Changing a minibinder against a UspA domain-containing protein

Our target is a UspA domain-containing protein, with this sequence: MYGAILVPTDGSDSSTAAVEQAVAIAEGDAATVHFLHVIDVSTEMSAGASGSIAPQLTETLEDEAESALDEATSRAERAGVSHERVTREGDPHEVIAEYTAENGIDIVVMGASGQSGVKERLLGSTTDRVVRSVDTSVLIARP

We start from this 82-residue minibinder: MRIRIIFTAYEGYEYLMKRIYNEFKLKLPQYRIIKLRDQVIVYIEAKNKKEAFDKIYEVLEVYDGLGIPDEAVKWIIIILEP

Predicted starting complex, target first:
Amino acid sequence: MYGAILVPTDGSDSSTAAVEQAVAIAEGDAATVHFLHVIDVSTEMSAGASGSIAPQLTETLEDEAESALDEATSRAERAGVSHERVTREGDPHEVIAEYTAENGIDIVVMGASGQSGVKERLLGSTTDRVVRSVDTSVLIARP
Amino acid sequence: MRIRIIFTAYEGYEYLMKRIYNEFKLKLPQYRIIKLRDQVIVYIEAKNKKEAFDKIYEVLEVYDGLGIPDEAVKWIIIILEP
Repeated sequence: MYGAILVPTDGSDSSTAAVEQAVAIAEGDAATVHFLHVIDVSTEMSAGASGSIAPQLTETLEDEAESALDEATSRAERAGVSHERVTREGDPHEVIAEYTAENGIDIVVMGASGQSGVKERLLGSTTDRVVRSVDTSVLIARP
Repeated sequence: MRIRIIFTAYEGYEYLMKRIYNEFKLKLPQYRIIKLRDQVIVYIEAKNKKEAFDKIYEVLEVYDGLGIPDEAVKWIIIILEP
């Protein structure tokens, strides 16, 4: 029985498939779903000018986080599933691994990259790295 | 670690489960494979994550070879830590 489920959420079709699976699991287990959006700010700085546009960029990134989380939480609300909205900044796979360890997450539910074929592109790079770095069970859903 | 790959037919496509199952039994006899009315489940054991990925990709490559459209069958992968 899972008590806490983590769903990394970016609003993509891939993350939507993961949200659907997590909500279905939580209905069966009376679990809480943690919808986590990671703001990846790793390369938005201008060449030759260090960090001068932070306020407008911050607002845009916060709006994107809200949009992604609104869609996911609406699905949980319609299903009557307990959930939490979480926003963090950093490298997605590192943030996901840290959150999982610190918050008693029992299973991570993520989307696959959605590409056909079985080569390296079957799983997105974030999904691949998360599976390698967490100690929990992981469910991977194809959009 | 234990891995399950679950192929689920959308409504009206359940007949494909027998086709998937037969192909998997032919090409992947080393794995435990169970067929249900609307699902085929492949059970995989791996000693580490590299072996896990190798085996997952092996199964999905065989599945890809069947050419089943995305509208007919979906899959999930569950990786269970011990």

No measurements stand behind what follows; the structures and outcomes are all computed predictions.

In the first round, we change the binder's glutamate 81 to proline. Glu81 sits in a loop near the end of the chain, against the target's Asp135 and Thr136. The change makes predicted binding stronger. Pro81 rests on target Thr136 and Ser137. Elsewhere, binder Asp70 settles against target Arg142, while binder Phe53 loses touch with target Arg132. Proline probably helps by stiffening the end of the preceding strand and removing a negative charge beside Asp135. We carry it forward in the incumbent, our name for the best design so far.

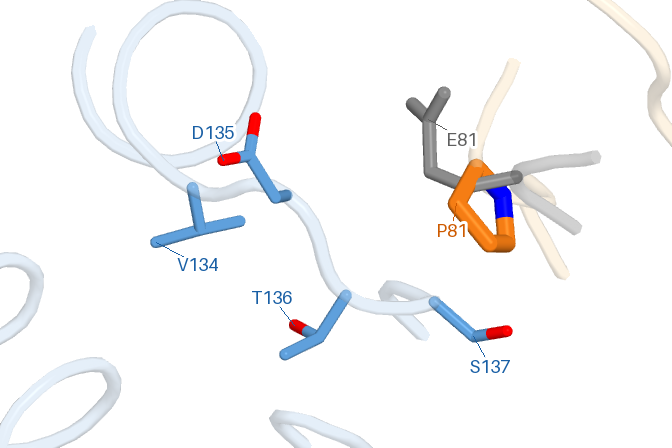
Glutamate 81 to proline, with the old side chain in gray, the new one in orange, and target Val134, Asp135, Thr136 and Ser137 in blue. These views use one predicted model apiece and draw its polar contacts as dashes; the text follows the consensus of the predictions, so the two can differ.

Next we change aspartate 64 to glutamate, in the binder's second helix. Asp64 has no lasting contact with the target. Introducing glutamate leaves the predicted affinity about where it was. Glu64 finds no steady partner either, so the extra reach seems to buy nothing, and we keep aspartate.

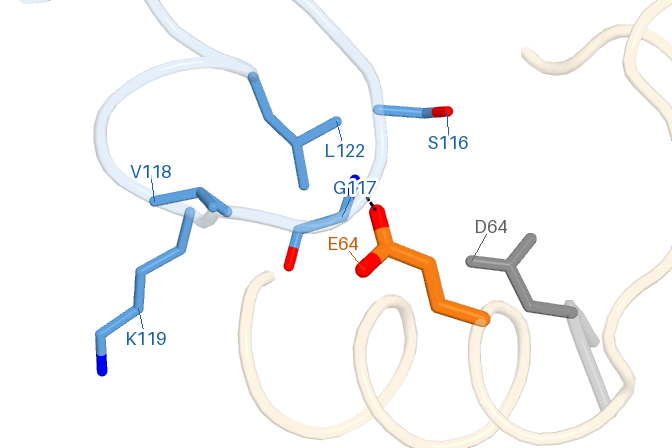
Aspartate 64 to glutamate, shown with target Ser116, Gly117, Val118, Lys119 and Leu122.

Round three changes leucine 80 to valine in the binder's fourth strand, where Leu80 only grazes target Ser137. Modelled binding improves over the incumbent. Val80 grazes the same serine, so its own contacts do not explain the gain. Farther off, binder Lys49 gains a hydrogen bond to the backbone of target Arg132, and binder Phe53 regains contact with that arginine, while binder Asp70 eases away from target Arg142. Valine branches close to the backbone and generally suits strands, so it may steady this one. Val80 joins Pro81 in the incumbent.

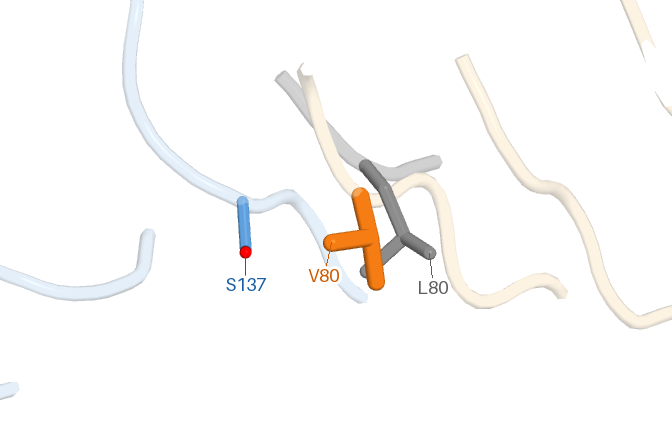
Leucine 80 to valine, shown with target Ser137.

Now consider lysine 49 to methionine, in the second helix. Lys49 hydrogen bonds to the backbone of target Val131, Arg132 and Val134, and lies against Arg132. Compared with the incumbent, the computed outcome is flat. Met49 cannot donate those bonds and simply touches Val131, and the binder shifts. Its Tyr57 meets target Lys119, and its Asp70 gains contact and a backbone hydrogen bond with target Arg142. Meanwhile, its Phe53 leaves target Val131 and Arg132, and its Leu60 leaves target Leu122. The gains and losses plausibly cancel, and lysine stays.

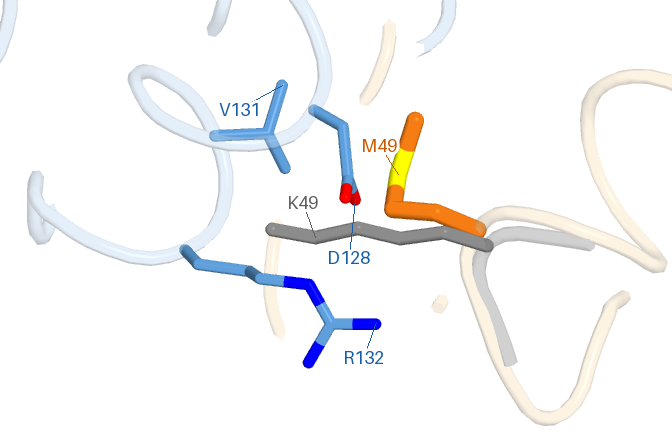
Lysine 49 to methionine, with the old binder laid onto the new pose beside target Asp128, Val131 and Arg132.

One turn along that helix, we change phenylalanine 53 to leucine. The Phe53 ring lies across target Leu123, Asp128, Val131 and Arg132. Carrying leucine, the binder is predicted to bind far better than the incumbent. Leu53 touches only Val131 and Arg132, but look at what happens around it. Binder Tyr57 now hydrogen bonds to target Asp128, binder Val73 makes a backbone hydrogen bond to target Arg142, and binder Lys74 meets target Pro143, although binder Lys49 gives up its bond to Val131. A likely reading is that the ring crowds this partly polar patch, while the smaller leucine keeps a hydrophobic contact and lets the rest of the binder settle. We carry Leu53 forward.

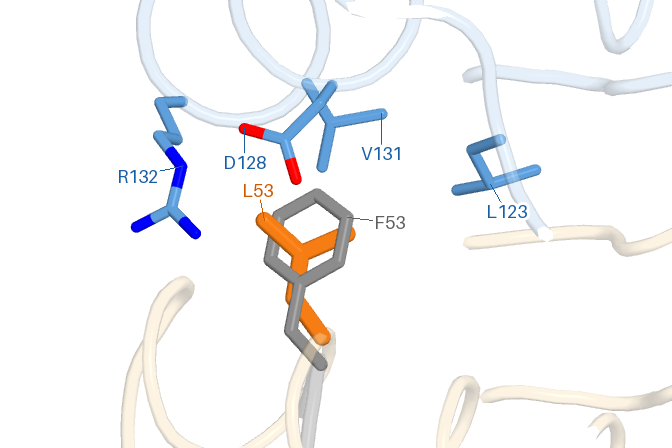
Phenylalanine 53 to leucine, shown with target Leu123, Asp128, Val131 and Arg132.

Round six changes aspartate 64 to glutamine. In the present incumbent, Asp64 lies against target Arg121 and forms a salt bridge with it. Following the change, the modelled complex is about equally stable. The neutral Gln64 loses the bridge and touches target Leu122 instead. Salt bridges exposed to water often contribute little, which may be the case here. The incumbent stands.

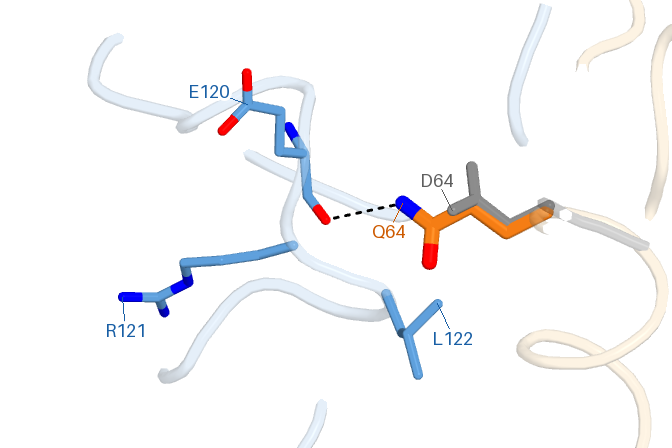
Aspartate 64 to glutamine, shown with target Glu120, Arg121 and Leu122.

What about aspartate 64 to alanine, which trims the partner of target Arg121 to a methyl group? This makes predicted binding essentially no different. Ala64 only brushes the arginine. With no new contact to compensate, we have a cleaner suggestion that the salt bridge is dispensable. We do not adopt the alanine.

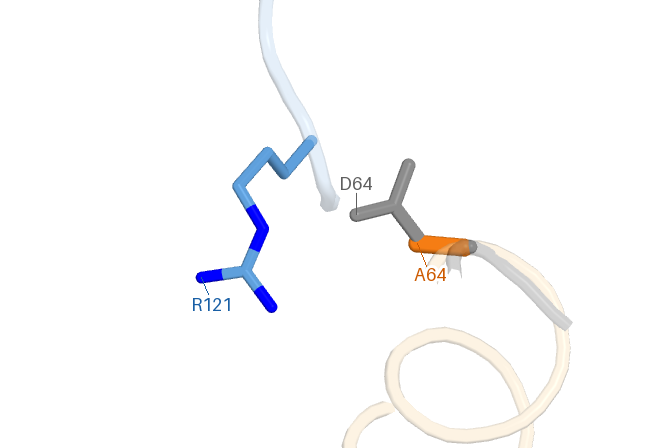
Aspartate 64 to alanine, shown with target Arg121.

We then revisit aspartate 64 to glutamate, this time starting from an aspartate paired with target Arg121. Introducing the longer acid keeps the expected affinity much the same. Glu64 retains the charge, yet rests on target Leu122 without forming the bridge. The position appears indifferent among the side chains we have tried, and Asp64 remains.

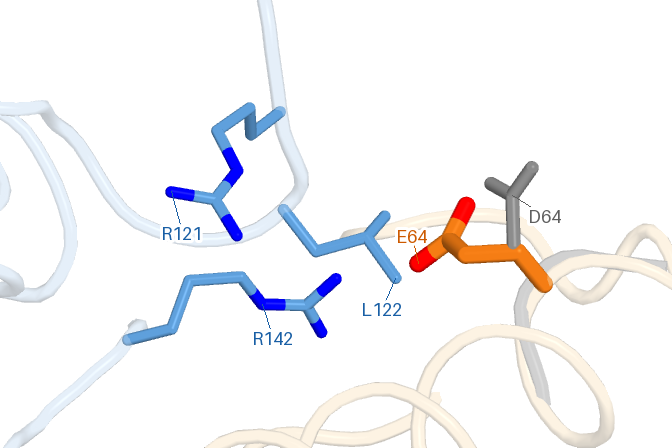
Aspartate 64 to glutamate, shown with target Arg121, Leu122 and Arg142.

Round nine changes lysine 49 to asparagine. Lys49 now hydrogen bonds to the backbone of target Arg132 and Val134, leans on Arg132, and forms a salt bridge with target Asp135. Predicted binding holds steady against the incumbent. Asn49 trades all of that for a hydrogen bond to the backbone of target Val131. Its amide seems an adequate partner for the backbone at the end of the target's helix, even without a charge. We stay with lysine.

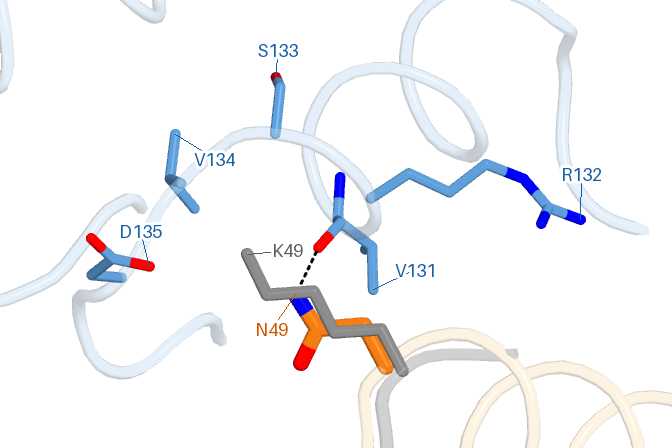
Lysine 49 to asparagine, shown with target Val131 through Asp135.

Still in the second helix, we change glutamate 61 to methionine. Glu61 makes only glancing contact with target Leu122. The computed comparison with the incumbent comes out level. Met61 does settle against Leu122, a reasonable hydrophobic pairing, but perhaps too exposed to repay the cost of holding a flexible side chain still. Glu61 is retained.

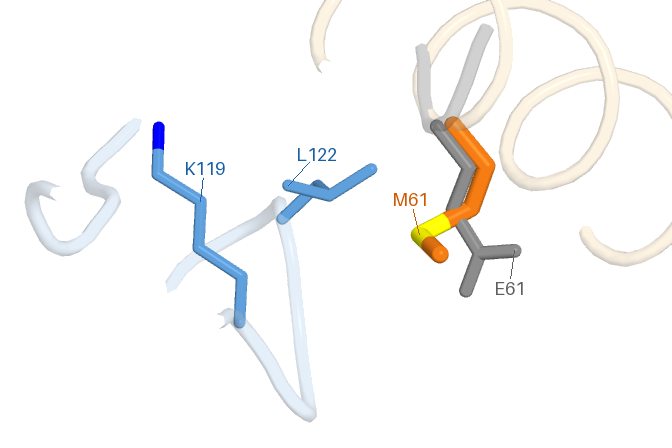
Glutamate 61 to methionine, shown with target Lys119 and Leu122.

Round eleven changes isoleucine 34 to glutamate in the binder's second strand, where Ile34 has no persistent contact with the target. Carrying glutamate, the binder is expected to bind like the incumbent. Glu34 is also out of reach, which probably explains why so different a side chain goes unnoticed. We keep isoleucine.

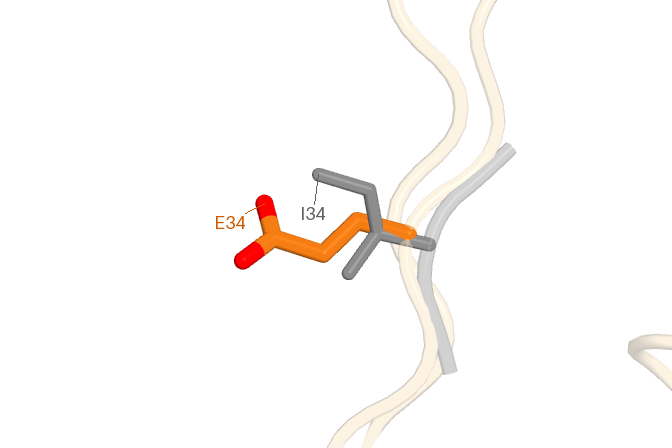
Isoleucine 34 to glutamate, with no target residue near enough to be drawn.

Now we change lysine 49 to phenylalanine. Recall that this lysine bonds to the backbone of target Arg132 and Val134 and pairs with target Asp135. Following the change, the complex is predicted to be far less stable. Phe49 loses those polar links and spreads over target Leu123, Asp128, Val131 and Arg132, the very patch that binder Phe53 once covered. Binder Leu53 loses its hold on Val131 and Arg132, and binder Tyr57 loses its hydrogen bond to Asp128. Since methionine gives up lysine's polar bonds at no evident cost in round four, the likelier problem is the ring displacing its neighbors. The change is set aside.

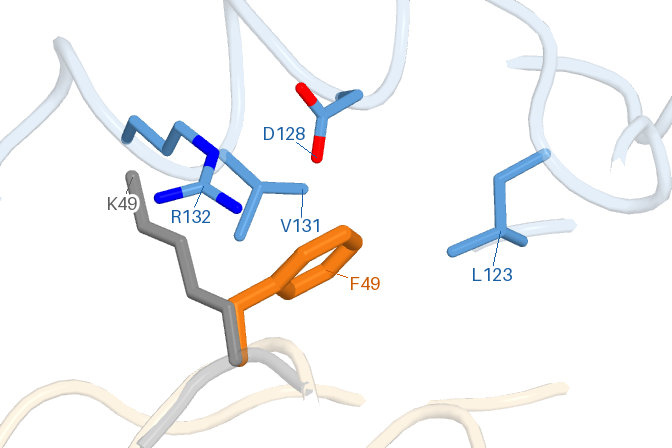
Lysine 49 to phenylalanine, with the old binder laid onto the new pose beside target Leu123, Asp128, Val131 and Arg132.

Round thirteen changes lysine 49 to histidine, again replacing the links to target Arg132, Val134 and Asp135. This makes no appreciable difference to modelled binding. His49 hydrogen bonds to the backbone of target Val131 and Val134 and sits against Val131 and Arg132. Its ring is smaller than phenylalanine's and can donate hydrogen bonds, which probably keeps it at the helix end, clear of the patch its neighbors use. The incumbent keeps Lys49.

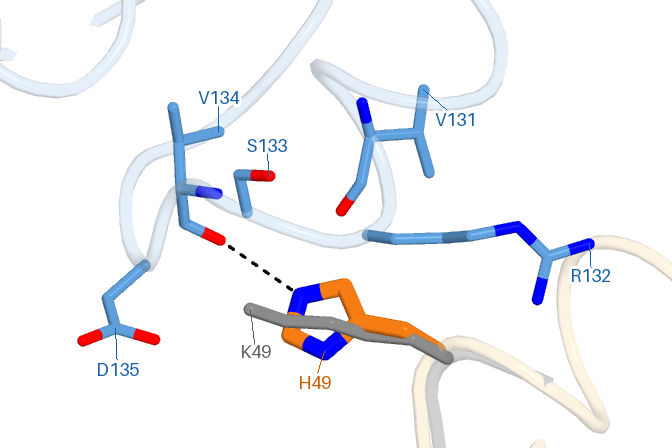
Lysine 49 to histidine, shown with target Val131 through Asp135.

Back in the fourth strand, we change isoleucine 79 to tyrosine. Ile79 nestles against target Val131 and Val138, and its backbone hydrogen bonds to that of Val138. Introducing tyrosine lowers the predicted affinity. Tyr79 keeps the same partners and the same backbone bond, so the contacts alone do not explain the loss. A long aromatic side chain with a polar tip may fit these valines less comfortably than a compact aliphatic one. Ile79 stays.

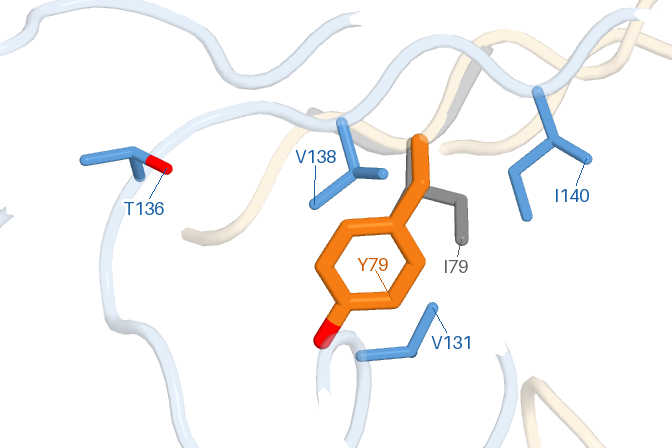
Isoleucine 79 to tyrosine, shown with target Val131, Thr136, Val138 and Ile140.

Round fifteen changes aspartate 70 to isoleucine, in a binder loop where Asp70 forms a salt bridge with target Arg142. Computed binding stays level with the incumbent. Ile70 lies against that same arginine, so nonpolar contact may be standing in for a charge pair of modest value. We retain aspartate.

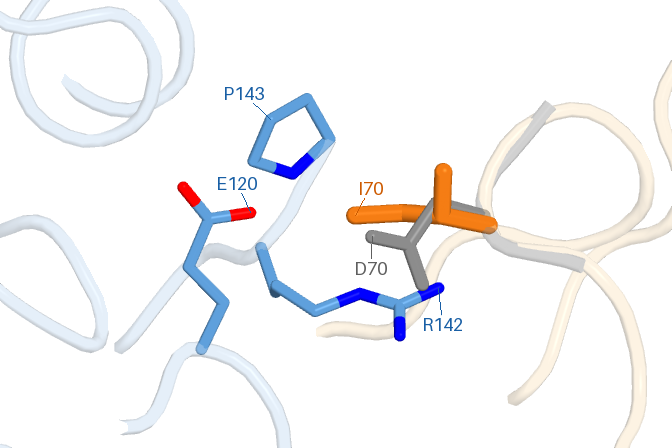
Aspartate 70 to isoleucine, shown with target Glu120, Arg142 and Pro143.

Next comes isoleucine 76 to histidine, in the fourth strand. Ile76 touches target Gln21, Leu139 and Ala141. Against the incumbent, the predicted outcome is neutral. His76 keeps only Leu139, suggesting that the other contacts add little or that the ring makes up for them on the leucine. The incumbent is unchanged.

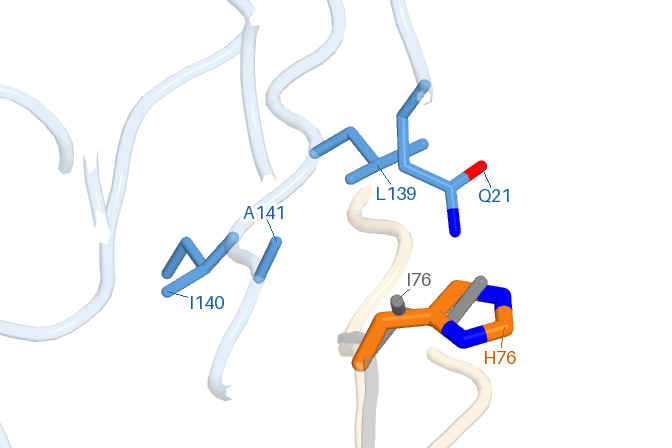
Isoleucine 76 to histidine, shown with target Gln21, Leu139, Ile140 and Ala141.

Next door, we change tryptophan 75 to tyrosine. Trp75 rests on target Ala112 and Arg142 and shares a backbone hydrogen bond with the arginine. Carrying tyrosine, the binder is predicted to bind about as well as the incumbent. Tyr75 loses Ala112 but preserves the contact and bond with Arg142, while binder Leu60 picks up target Leu123. A smaller ring seems sufficient to lie along the arginine. Trp75 stays in place.

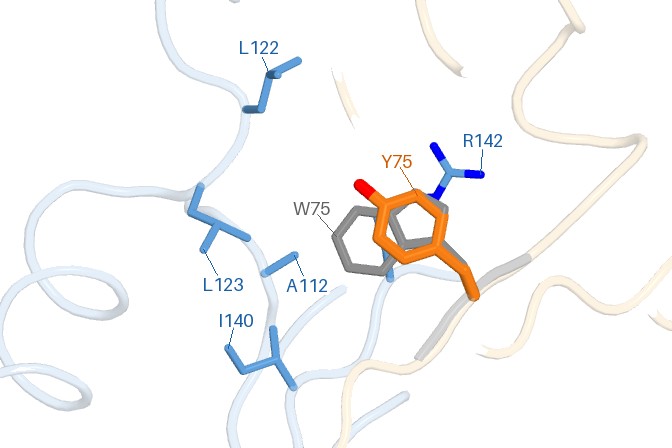
Tryptophan 75 to tyrosine, shown with target Ala112, Leu122, Leu123, Ile140 and Arg142.

The best design overall therefore combines glutamate 81 to proline, leucine 80 to valine and phenylalanine 53 to leucine, and is predicted to bind far better than the starting design. Here is its sequence: MRIRIIFTAYEGYEYLMKRIYNEFKLKLPQYRIIKLRDQVIVYIEAKNKKEALDKIYEVLEVYDGLGIPDEAVKWIIIIVPP

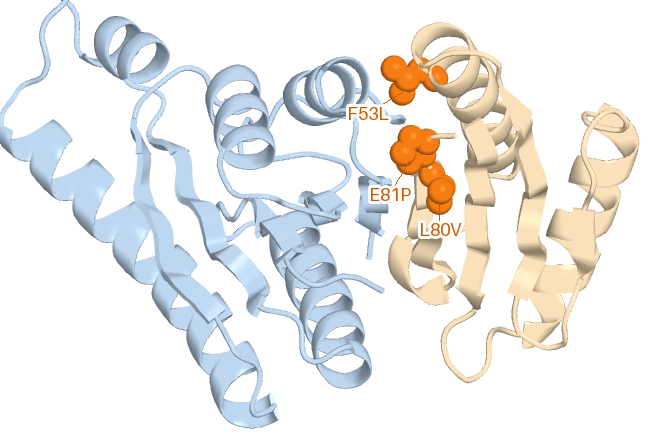
The whole final complex, with the target in pale blue, the binder in pale orange, and the side chains that differ from the start as orange spheres.

So what does this target want from a binder? The predictions favor a strand that pairs with the target's own, with the backbones of binder residues 75, 77 and 79 bonded to target Arg142, Ile140 and Val138, and binder Ile76 and Ile78 covering target Leu139. Along that stretch, they favor compact, hydrophobic isoleucine at 79, valine over leucine at 80, and proline over glutamate at 81. Tryptophan or tyrosine serves at 75, and isoleucine or histidine at 76.

On the binder's helix, the predictions favor a medium-sized aliphatic side chain, leucine, at 53 against target Val131 and Arg132, with binder Tyr57 bonding to target Asp128 and joining binder Leu60 on target Leu122. Position 49 accepts lysine, asparagine or histidine, and methionine in the earlier design where it is tried. The salt bridges from binder positions 49, 64 and 70 each appear dispensable when removed singly. What the predictions tell us to avoid is bulky aromatic side chains around target Val131: phenylalanine at binder position 49 or 53, and tyrosine at 79.